The target is an Hpt domain-containing protein from Rhodovulum.

Target sequence: MSPRQRKPAARMGDADLGAVRTFIAEHADALLHASRLLGGPPARRRYGALIGEIRGATRLTRRMRQGLVDLHALLTLQNVGDPDRIETACCAEIDPADPVVEDICCLADALWDLLAEIARGAAQDDPPADSALAA

Starting minibinder sequence: SILDELKNGPFFDPVIAVQSKVFLNRLRRALERPALSPEVREQIGDRIDAIEDFRENAPPETKFVQHVILRAQHFELMDEIHAQLFAALLARP

Modelled complex:
Amino acid sequence: MSPRQRKPAARMGDADLGAVRTFIAEHADALLHASRLLGGPPARRRYGALIGEIRGATRLTRRMRQGLVDLHALLTLQNVGDPDRIETACCAEIDPADPVVEDICCLADALWDLLAEIARGAAQDDPPADSALAA
Amino acid sequence: SILDELKNGPFFDPVIAVQSKVFLNRLRRALERPALSPEVREQIGDRIDAIEDFRENAPPETKFVQHVILRAQHFELMDEIHAQLFAALLARP
């Protein structure tokens, strides 16, 4: 039995969780503010719960990864357009000249960079020739 | 009609102004990334120019339709990359 199997600080999953926790440590307050602004109290509650789950986790689960994908969709306004969605009404309340618009963009970019790093770890089982996915 | 109310309702003009500003800001930030290929840089620049022209010059009577087109084009560019990335991310057990 190798020493790595005896250590709880195992390789891939722990590194991804560590990166997500670093991101949360840097951005939690800003993420909650943006969530409230873009999706109202329900979004703030949902992403507050997600942050709490990540802080207490020993592994980065699929549910957590899906939650981060959904948060990215919120931050990039993918849910805006349908008049029956709360995100559309929330968006209508934002002043486009407010500096918070730039802050939301910065958060979305930082989150995308995090998710891209985690996905590169997930894609390492694929042939290297398909590493041209970038923008 | 319901469609007319949506097009002329209180949500469309403010929503359009915010979304186009967010799309513009995100594209400008993407140009700051290192290691962009010239082709990707050109595609981003073309999209910035289109959004800037829309914000400055779109007549009110065509603004909704032009925004729908710009939104679809923006997400089409981003969705292929994001969907492949997120599918890979979510496929892990």

Every structure here, and every gain, loss or tie in binding, is a computed estimate rather than a measurement.

Problem: We mutate the binder's Phe11 to Trp and Phe86 to Tyr. Phe11, in helix 1, rests on the target's Thr88, Ala89 and Ala92; Phe86, in helix 3, meets the target's Val69, His72 and Leu115. Is predicted binding better after these mutations, or not?

Solution: Not. It's far worse, so the starting design remains our template. Trp11 only grazes target Thr88, while Tyr86 hydrogen-bonds to target His72 and Gln78 but leaves Leu115. The new polar bonds may not repay the lost nonpolar packing.

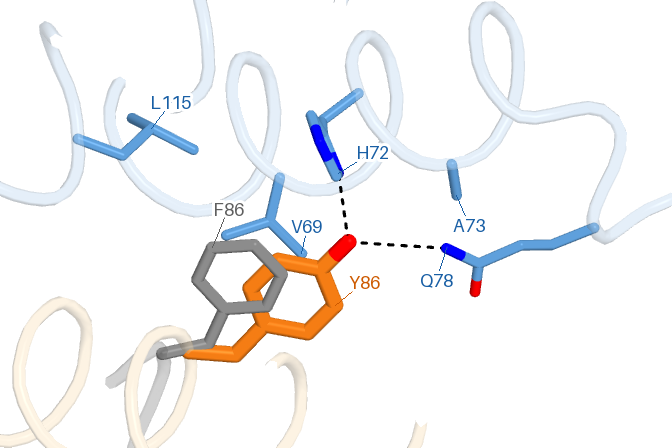
Phe86 to Tyr, old side chain gray and new orange, with target Val69, His72, Gln78 and Leu115 in blue. Only one of the repeated predictions is pictured each time, with dashes for its possible hydrogen bonds; the discussion ignores those that don't recur across predictions.

Problem: We change Lys21 to Gln and Gln84 to Lys. Lys21, in helix 1, brushes target Pro96 and Val101; Gln84, in helix 3, has no lasting contact. Is this variant expected to bind the target worse?

Solution: No, better, and it becomes the template. Contacts at both positions are unchanged, but binder Val15 now meets target Thr88, binder Ile81 meets target Trp112, and binder Gln19 hydrogen-bonds to the target's Val80 backbone. A neutral residue may suit the nonpolar surroundings of position 21, though neither mutation is tested alone.

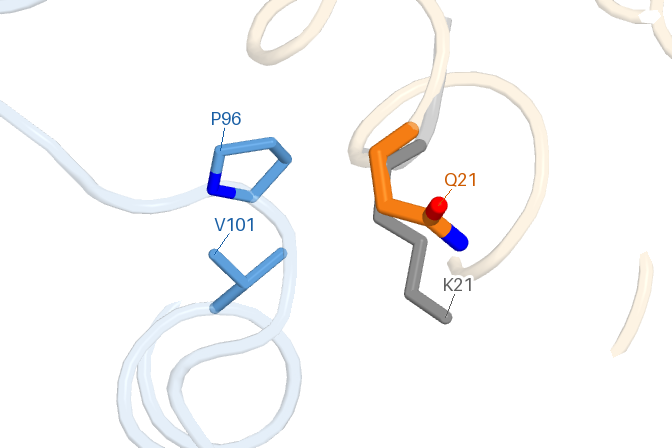
Lys21 to Gln, with target Pro96 and Val101.

Problem: Take Phe11 to Gln and Arg92 to Gln. Phe11 lies against target Ala89 and Ala92. Arg92, in the binder's tail, forms a salt bridge with target Asp16, hydrogen-bonds with Arg65 and Ile118, and touches Met12 and Gly121. Does the pair reduce computed binding?

Solution: No, binding holds, and we keep the template. Gln11 has no stable partner, while Gln92 retains the backbone bond to target Arg65 and touches Ala122. Neither the ring nor the salt bridge appears essential.

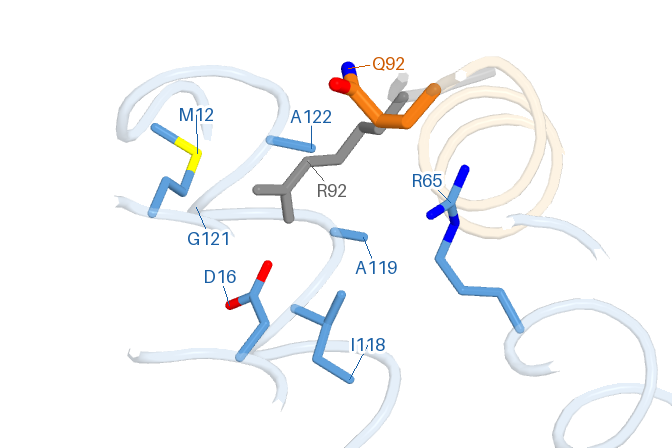
Arg92 to Gln, with target Asp16, Arg65, Ile118 and Ala122.

Problem: In helix 1, we change Val18 to Glu and Ala30 to Leu. Val18 nestles among target Cys91, Ile94 and Pro96; Ala30 skims target Ala132. Does this hurt predicted binding?

Solution: Yes, it hurts badly, and both mutations are dropped. The binder cannot be placed reliably, so there are no new contacts to read. A plausible cause is the cost of burying a carboxylate in a hydrophobic patch, although Leu30 may contribute.

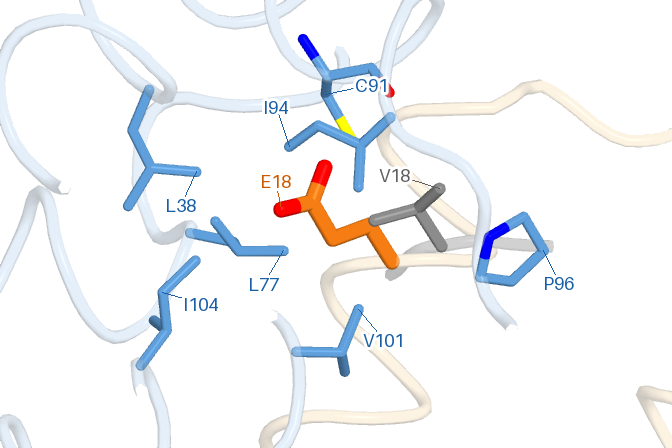
Val18 to Glu, laid onto the template's pose, with target Cys91, Ile94 and Pro96.

Problem: Consider Phe11 to Ala and Ala30 to Val. Phe11 covers target Ala89 and Ala92, and Ala30 just reaches target Ala132. Is modelled binding better afterward, or not?

Solution: Not better; about the same, so the template stays. Neither new residue holds on to the target, which suggests that both positions are peripheral.

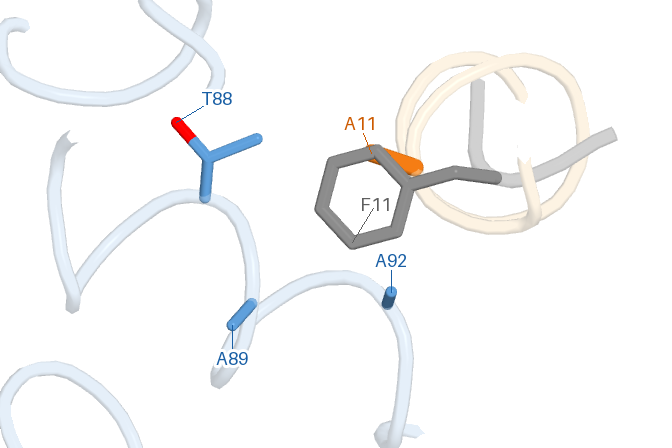
Phe11 to Ala, with target Thr88, Ala89 and Ala92.

Problem: This round brings Arg26 to Ser and Leu36 to Met. Arg26, in helix 1, pairs with target Asp109 and contacts Thr76, Cys105, Ala108 and Ala135. Leu36, in a loop, brushes target Ala129 and Ala132. Is the variant predicted to bind worse?

Solution: No, better, and we carry both forward. Ser26 only grazes target Cys105, Met36 grazes target Ala132, and binder Ile81 leaves target Trp112. These contacts do not explain the gain.

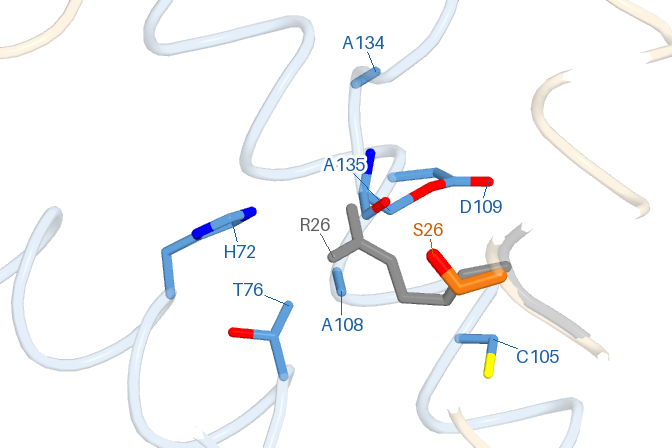
Arg26 to Ser, with target Thr76, Cys105, Asp109 and Ala135.

Problem: We mutate Met36 to Ala and Pro93 to Ala. Both sit in loops, Met36 lightly touching target Ala132 and Pro93 target Arg65. Does this reduce predicted binding to the target?

Solution: Yes, it reduces it, and the template stands. Ala36 has no lasting contact, while Ala93 still brushes target Arg65. So little changes at the interface that the cause may lie within the binder, in losing methionine's bulk or proline's stiffness.

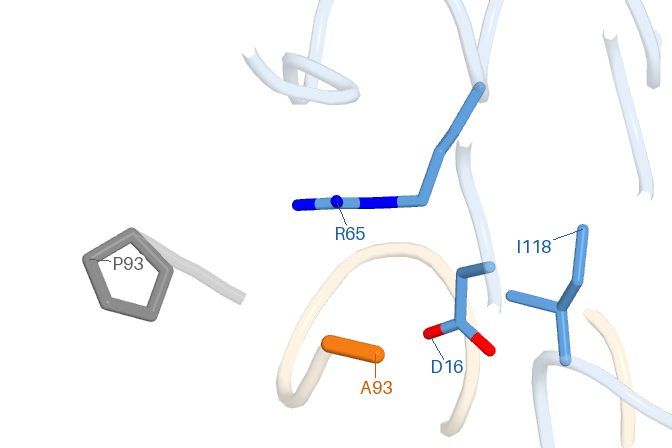
Pro93 to Ala, the old binder laid onto the new pose, with target Asp16, Arg65 and Ile118.

Problem: Now take Phe75 to Pro and Arg92 to Leu. Phe75, in helix 3, leans on target Gln78; Arg92 engages target Asp16, Arg65 and Ala122. Do these mutations hurt computed binding?

Solution: Yes, severely, and neither is kept. No dependable bound arrangement emerges. Proline lacks the backbone hydrogen that a helix needs, so distortion of helix 3 is a reasonable suspect, though Leu92 cannot be cleared.

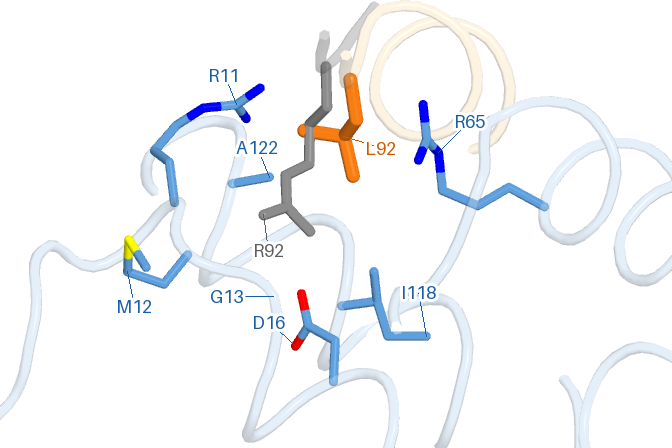
Arg92 to Leu, with target Asp16, Arg65 and Ala122.

Problem: We change Leu27 to Asn and Ala30 to Gly, at helix 1 positions with no persistent target contact. Is predicted binding better after that, or not?

Solution: Not better; essentially unchanged, and the template remains. Asn27 and Gly30 skim target Leu133 and Ala134 respectively. Binder Met78 and Ile81 pick up target Thr76 and Trp112, while binder Gln19 loses its bond to target Val80. These small changes may cancel.

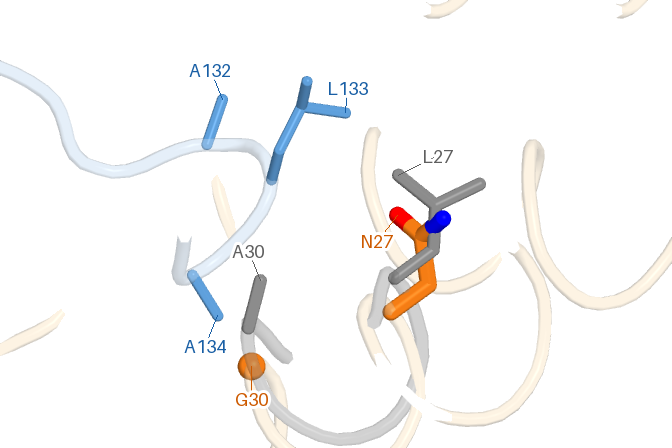
Leu27 to Asn and Ala30 to Gly, with target Ala132, Leu133 and Ala134.

Problem: Consider Pro14 to Leu and Val15 to Asn. Both helix 1 residues rest on target Ala92, and Val15 also on target Thr88. Is this variant expected to bind worse?

Solution: Yes, worse, so we set it aside. The binder shifts, with Leu14 meeting target Pro96 and Asn15 making only glancing contacts. Binder Arg92 gains hydrogen bonds, but Gln19 loses its bonds to target Leu77 and Val80, and binder Arg29 its salt bridge to target Glu102. Compact nonpolar residues here probably help seat the helix.

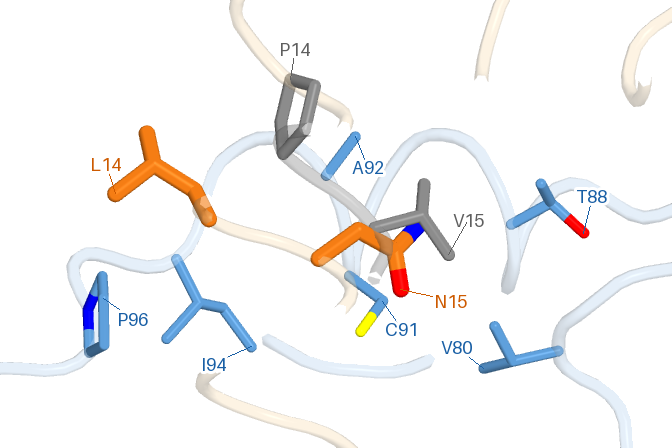
Pro14 to Leu and Val15 to Asn, with target Thr88, Ala92 and Pro96.

Problem: We mutate Met78 to Gly and Arg92 to Phe. Met78, in helix 3, has no regular target partner; Arg92 pairs with target Asp16 and contacts Arg65 and Ala122. Does this reduce modelled binding?

Solution: Yes, greatly, and the template stays. Gly78 makes no lasting contact, and Phe92 lies against target Met12, Arg65 and Ala122 without the salt bridge. Binder Phe86 loses target His72 and Leu115. Glycine may loosen helix 3, but we cannot separate its effect from that of Phe92.

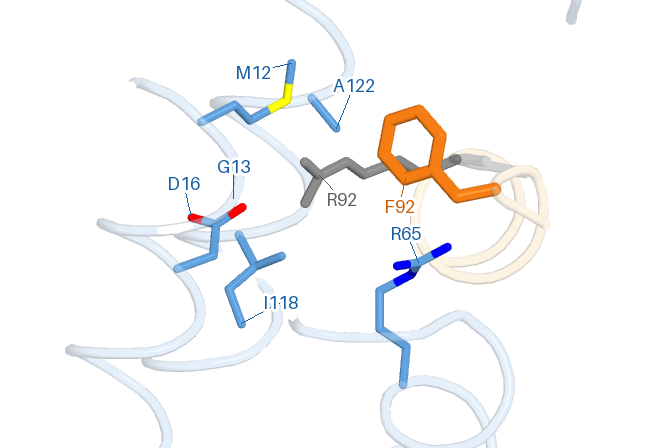
Arg92 to Phe, with target Met12, Asp16, Arg65 and Ala122.

Problem: Take Ser26 to Gly and His82 to Ser. Ser26 grazes target Cys105, and His82, in helix 3, sits against target Trp112. Does the pair hurt predicted binding?

Solution: No, binding is essentially unchanged, and so is our template. Gly26 loses touch with the target, but Ser82 still meets target Trp112, joined by binder Ile81. Keeping that tryptophan covered may offset small losses elsewhere.

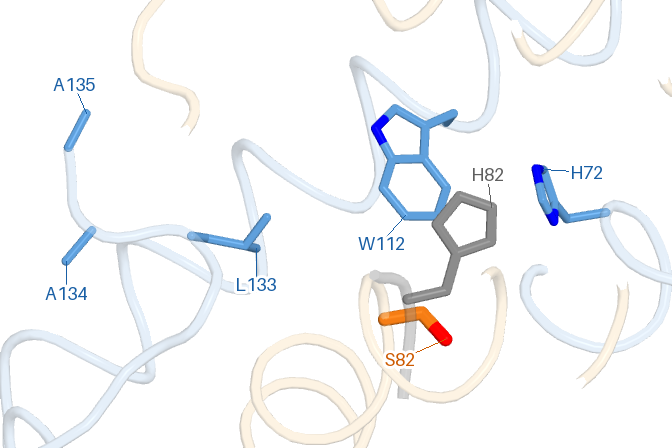
His82 to Ser, with target His72 and Trp112.

Problem: This round has Phe11 to Ser and Val18 to Leu. In this template Phe11 only brushes target Thr88, while Val18 sits among target Cys91, Ile94 and Pro96. Is computed binding better afterward, or not?

Solution: Not better; about level, so neither is adopted. Ser11 has no stable contact, and Leu18 keeps valine's partners. The patch seems to accept a somewhat larger side chain that, unlike glutamate, is hydrophobic.

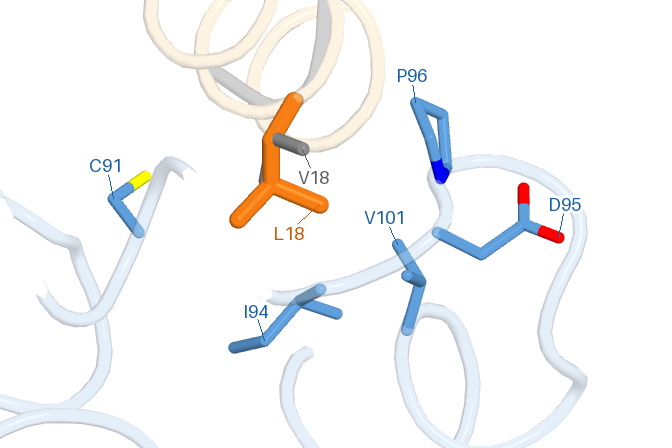
Val18 to Leu, with target Cys91, Ile94 and Pro96.

Problem: We change Ser26 to Arg and Lys84 to Gln, restoring the starting residues. Ser26 just reaches target Cys105, and Lys84 has no steady partner. Is the variant predicted to bind worse?

Solution: No, better, and it becomes the template. Arg26 regains target Thr76, Cys105 and the Asp109 salt bridge, while Gln84 stays unengaged. The binder shifts, bringing its Gln21 onto target Pro96 and its Phe86 onto target Ala116 and Ala119. Charge pairing may help, but the opposite mutation at 26 also accompanied a gain, so arginine cannot simply take the credit.

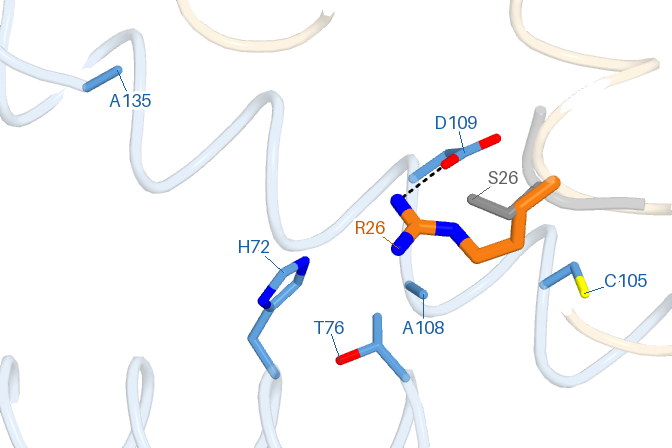
Ser26 to Arg, with target Thr76, Cys105 and Asp109.

Problem: Consider Phe12 to Val and Arg33 to His. Phe12, in helix 1, touches target Pro83; Arg33, in a loop, forms a salt bridge with target Asp113. Does this reduce predicted binding?

Solution: No, binding holds, and we retain the template. Neither replacement keeps a firm contact, and the hydrogen bond to the target's Leu77 backbone passes from binder Gln19 to Arg71. The contacts of Phe12 and Arg33 appear dispensable.

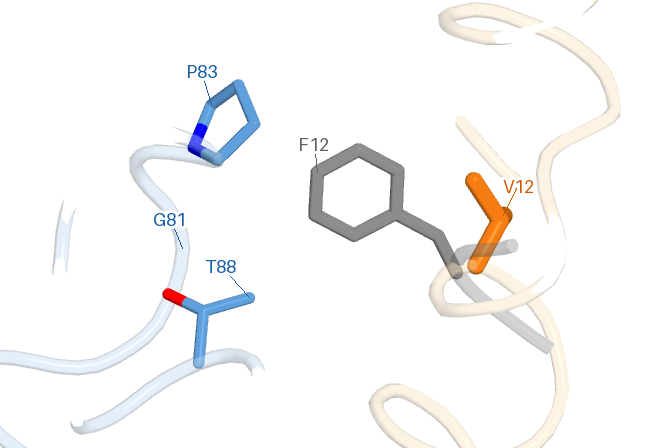
Phe12 to Val, with target Gly81, Pro83 and Thr88.

Problem: In helix 3, we mutate Leu89 to Met and Leu90 to Lys. Both touch target Arg120, and Leu89 also meets target Ala116 and Glu117. Does this hurt modelled binding?

Solution: No, binding is much the same, and the template stands. Each new residue keeps its predecessor's partners, probably because the long chains of methionine and lysine can supply similar packing.

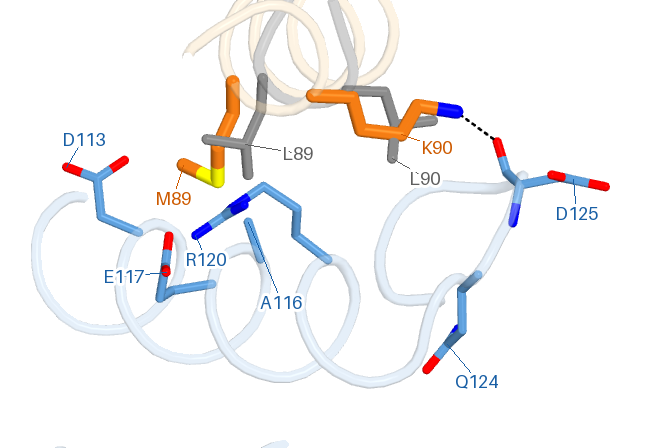
Leu89 to Met and Leu90 to Lys, with target Ala116, Glu117 and Arg120.

Problem: Take Arg26 to Trp and Arg92 to Lys. Arg26 pairs with target Asp109 and lies along Thr76 and Cys105; the backbone of binder Arg92 hydrogen-bonds to target Arg120. Is predicted binding better after these mutations, or not?

Solution: Not. It's worse, and both are dropped. The binder moves, with Trp26 on target Trp112 and Lys92 beside target Arg65 and Ala122. Since serine and glycine are tolerated at 26, tryptophan's bulk is a likelier cause than the missing charge alone, though Lys92 may share the blame.

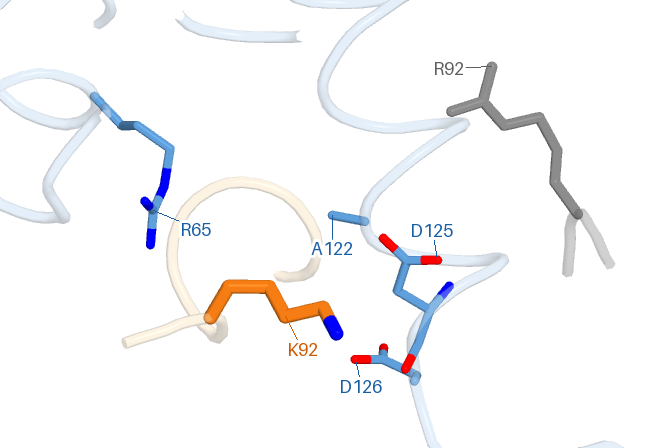
Arg92 to Lys, the old binder laid onto the new pose, with target Arg65 and Ala122.

Problem: We change Gln21 to Val and Arg29 to Trp. Gln21 rests on target Pro96. Arg29, also in helix 1, forms salt bridges with target Glu102 and Asp109 and touches Cys105 and Cys106. Is this variant expected to bind worse?

Solution: Yes, far worse, so the template stays. In a shifted pose, Val21 meets target Val101, and Trp29 lies on target Asp109 and Trp112. The salt bridges vanish, as does the hydrogen bond from binder Asn25 to target Glu102. A bulky neutral ring probably suits this acidic stretch poorly, although Val21 is not tested separately.

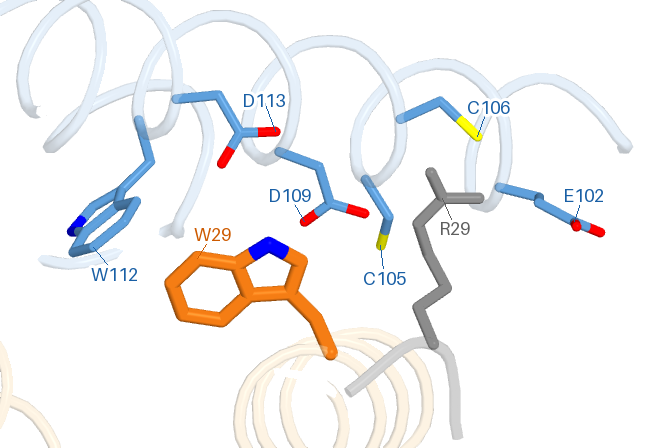
Arg29 to Trp, with target Glu102, Asp109 and Trp112.

The best design overall is the template from the round that restores Arg26 and Gln84: SILDELKNGPFFDPVIAVQSQVFLNRLRRALERPAMSPEVREQIGDRIDAIEDFRENAPPETKFVQHVILRAQHFELMDEIHAQLFAALLARP

It differs from the start only by Lys21 to Gln and Leu36 to Met. Together these give far better predicted binding, with a confidently modelled interface, though their separate shares are unknown.

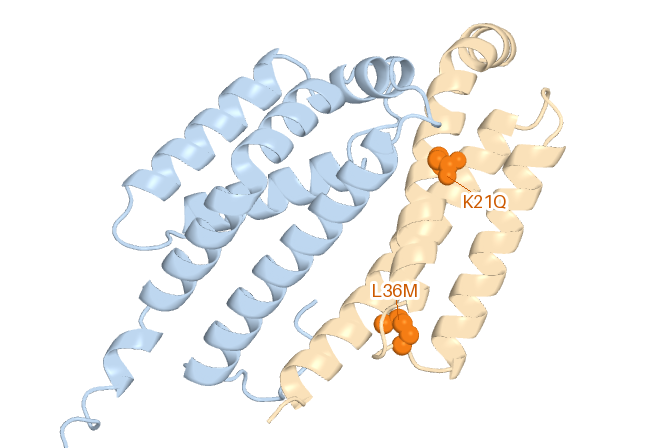
The whole final complex, target pale blue and binder pale orange, with side chains that differ from the start as orange spheres.

What, then, does this target want? Along binder helix 1, the predictions favor compact nonpolar residues at 14 and 15, against target Ala92 and Thr88, and valine or leucine at 18, against target Cys91, Ile94 and Pro96. Polar contacts follow: binder Gln19 bonds to the target's Leu77 backbone, while binder Asn25, Arg26 and Arg29 face the target's acidic Glu102 and Asp109. Arginine appears preferred at 29, whereas 26 also tolerates small residues. Gln21 and Met36 are favored as a pair.

In the best model, binder Arg71 and Phe75 in helix 3 hold the target loop around Gln78, and binder His82, Leu85, Phe86 and Leu89 cover the target helix from Trp112 to Arg120 with aromatic and aliphatic side chains. Binder positions 11, 12, 30, 33, 82, 89 and 90 allow some variation. Because the mutations come in pairs, the warnings remain inferences, but the predictions favor avoiding charge at 18, a polar residue at 15, tryptophan at 26 or 29, tyrosine at 86, and proline or glycine within helix 3.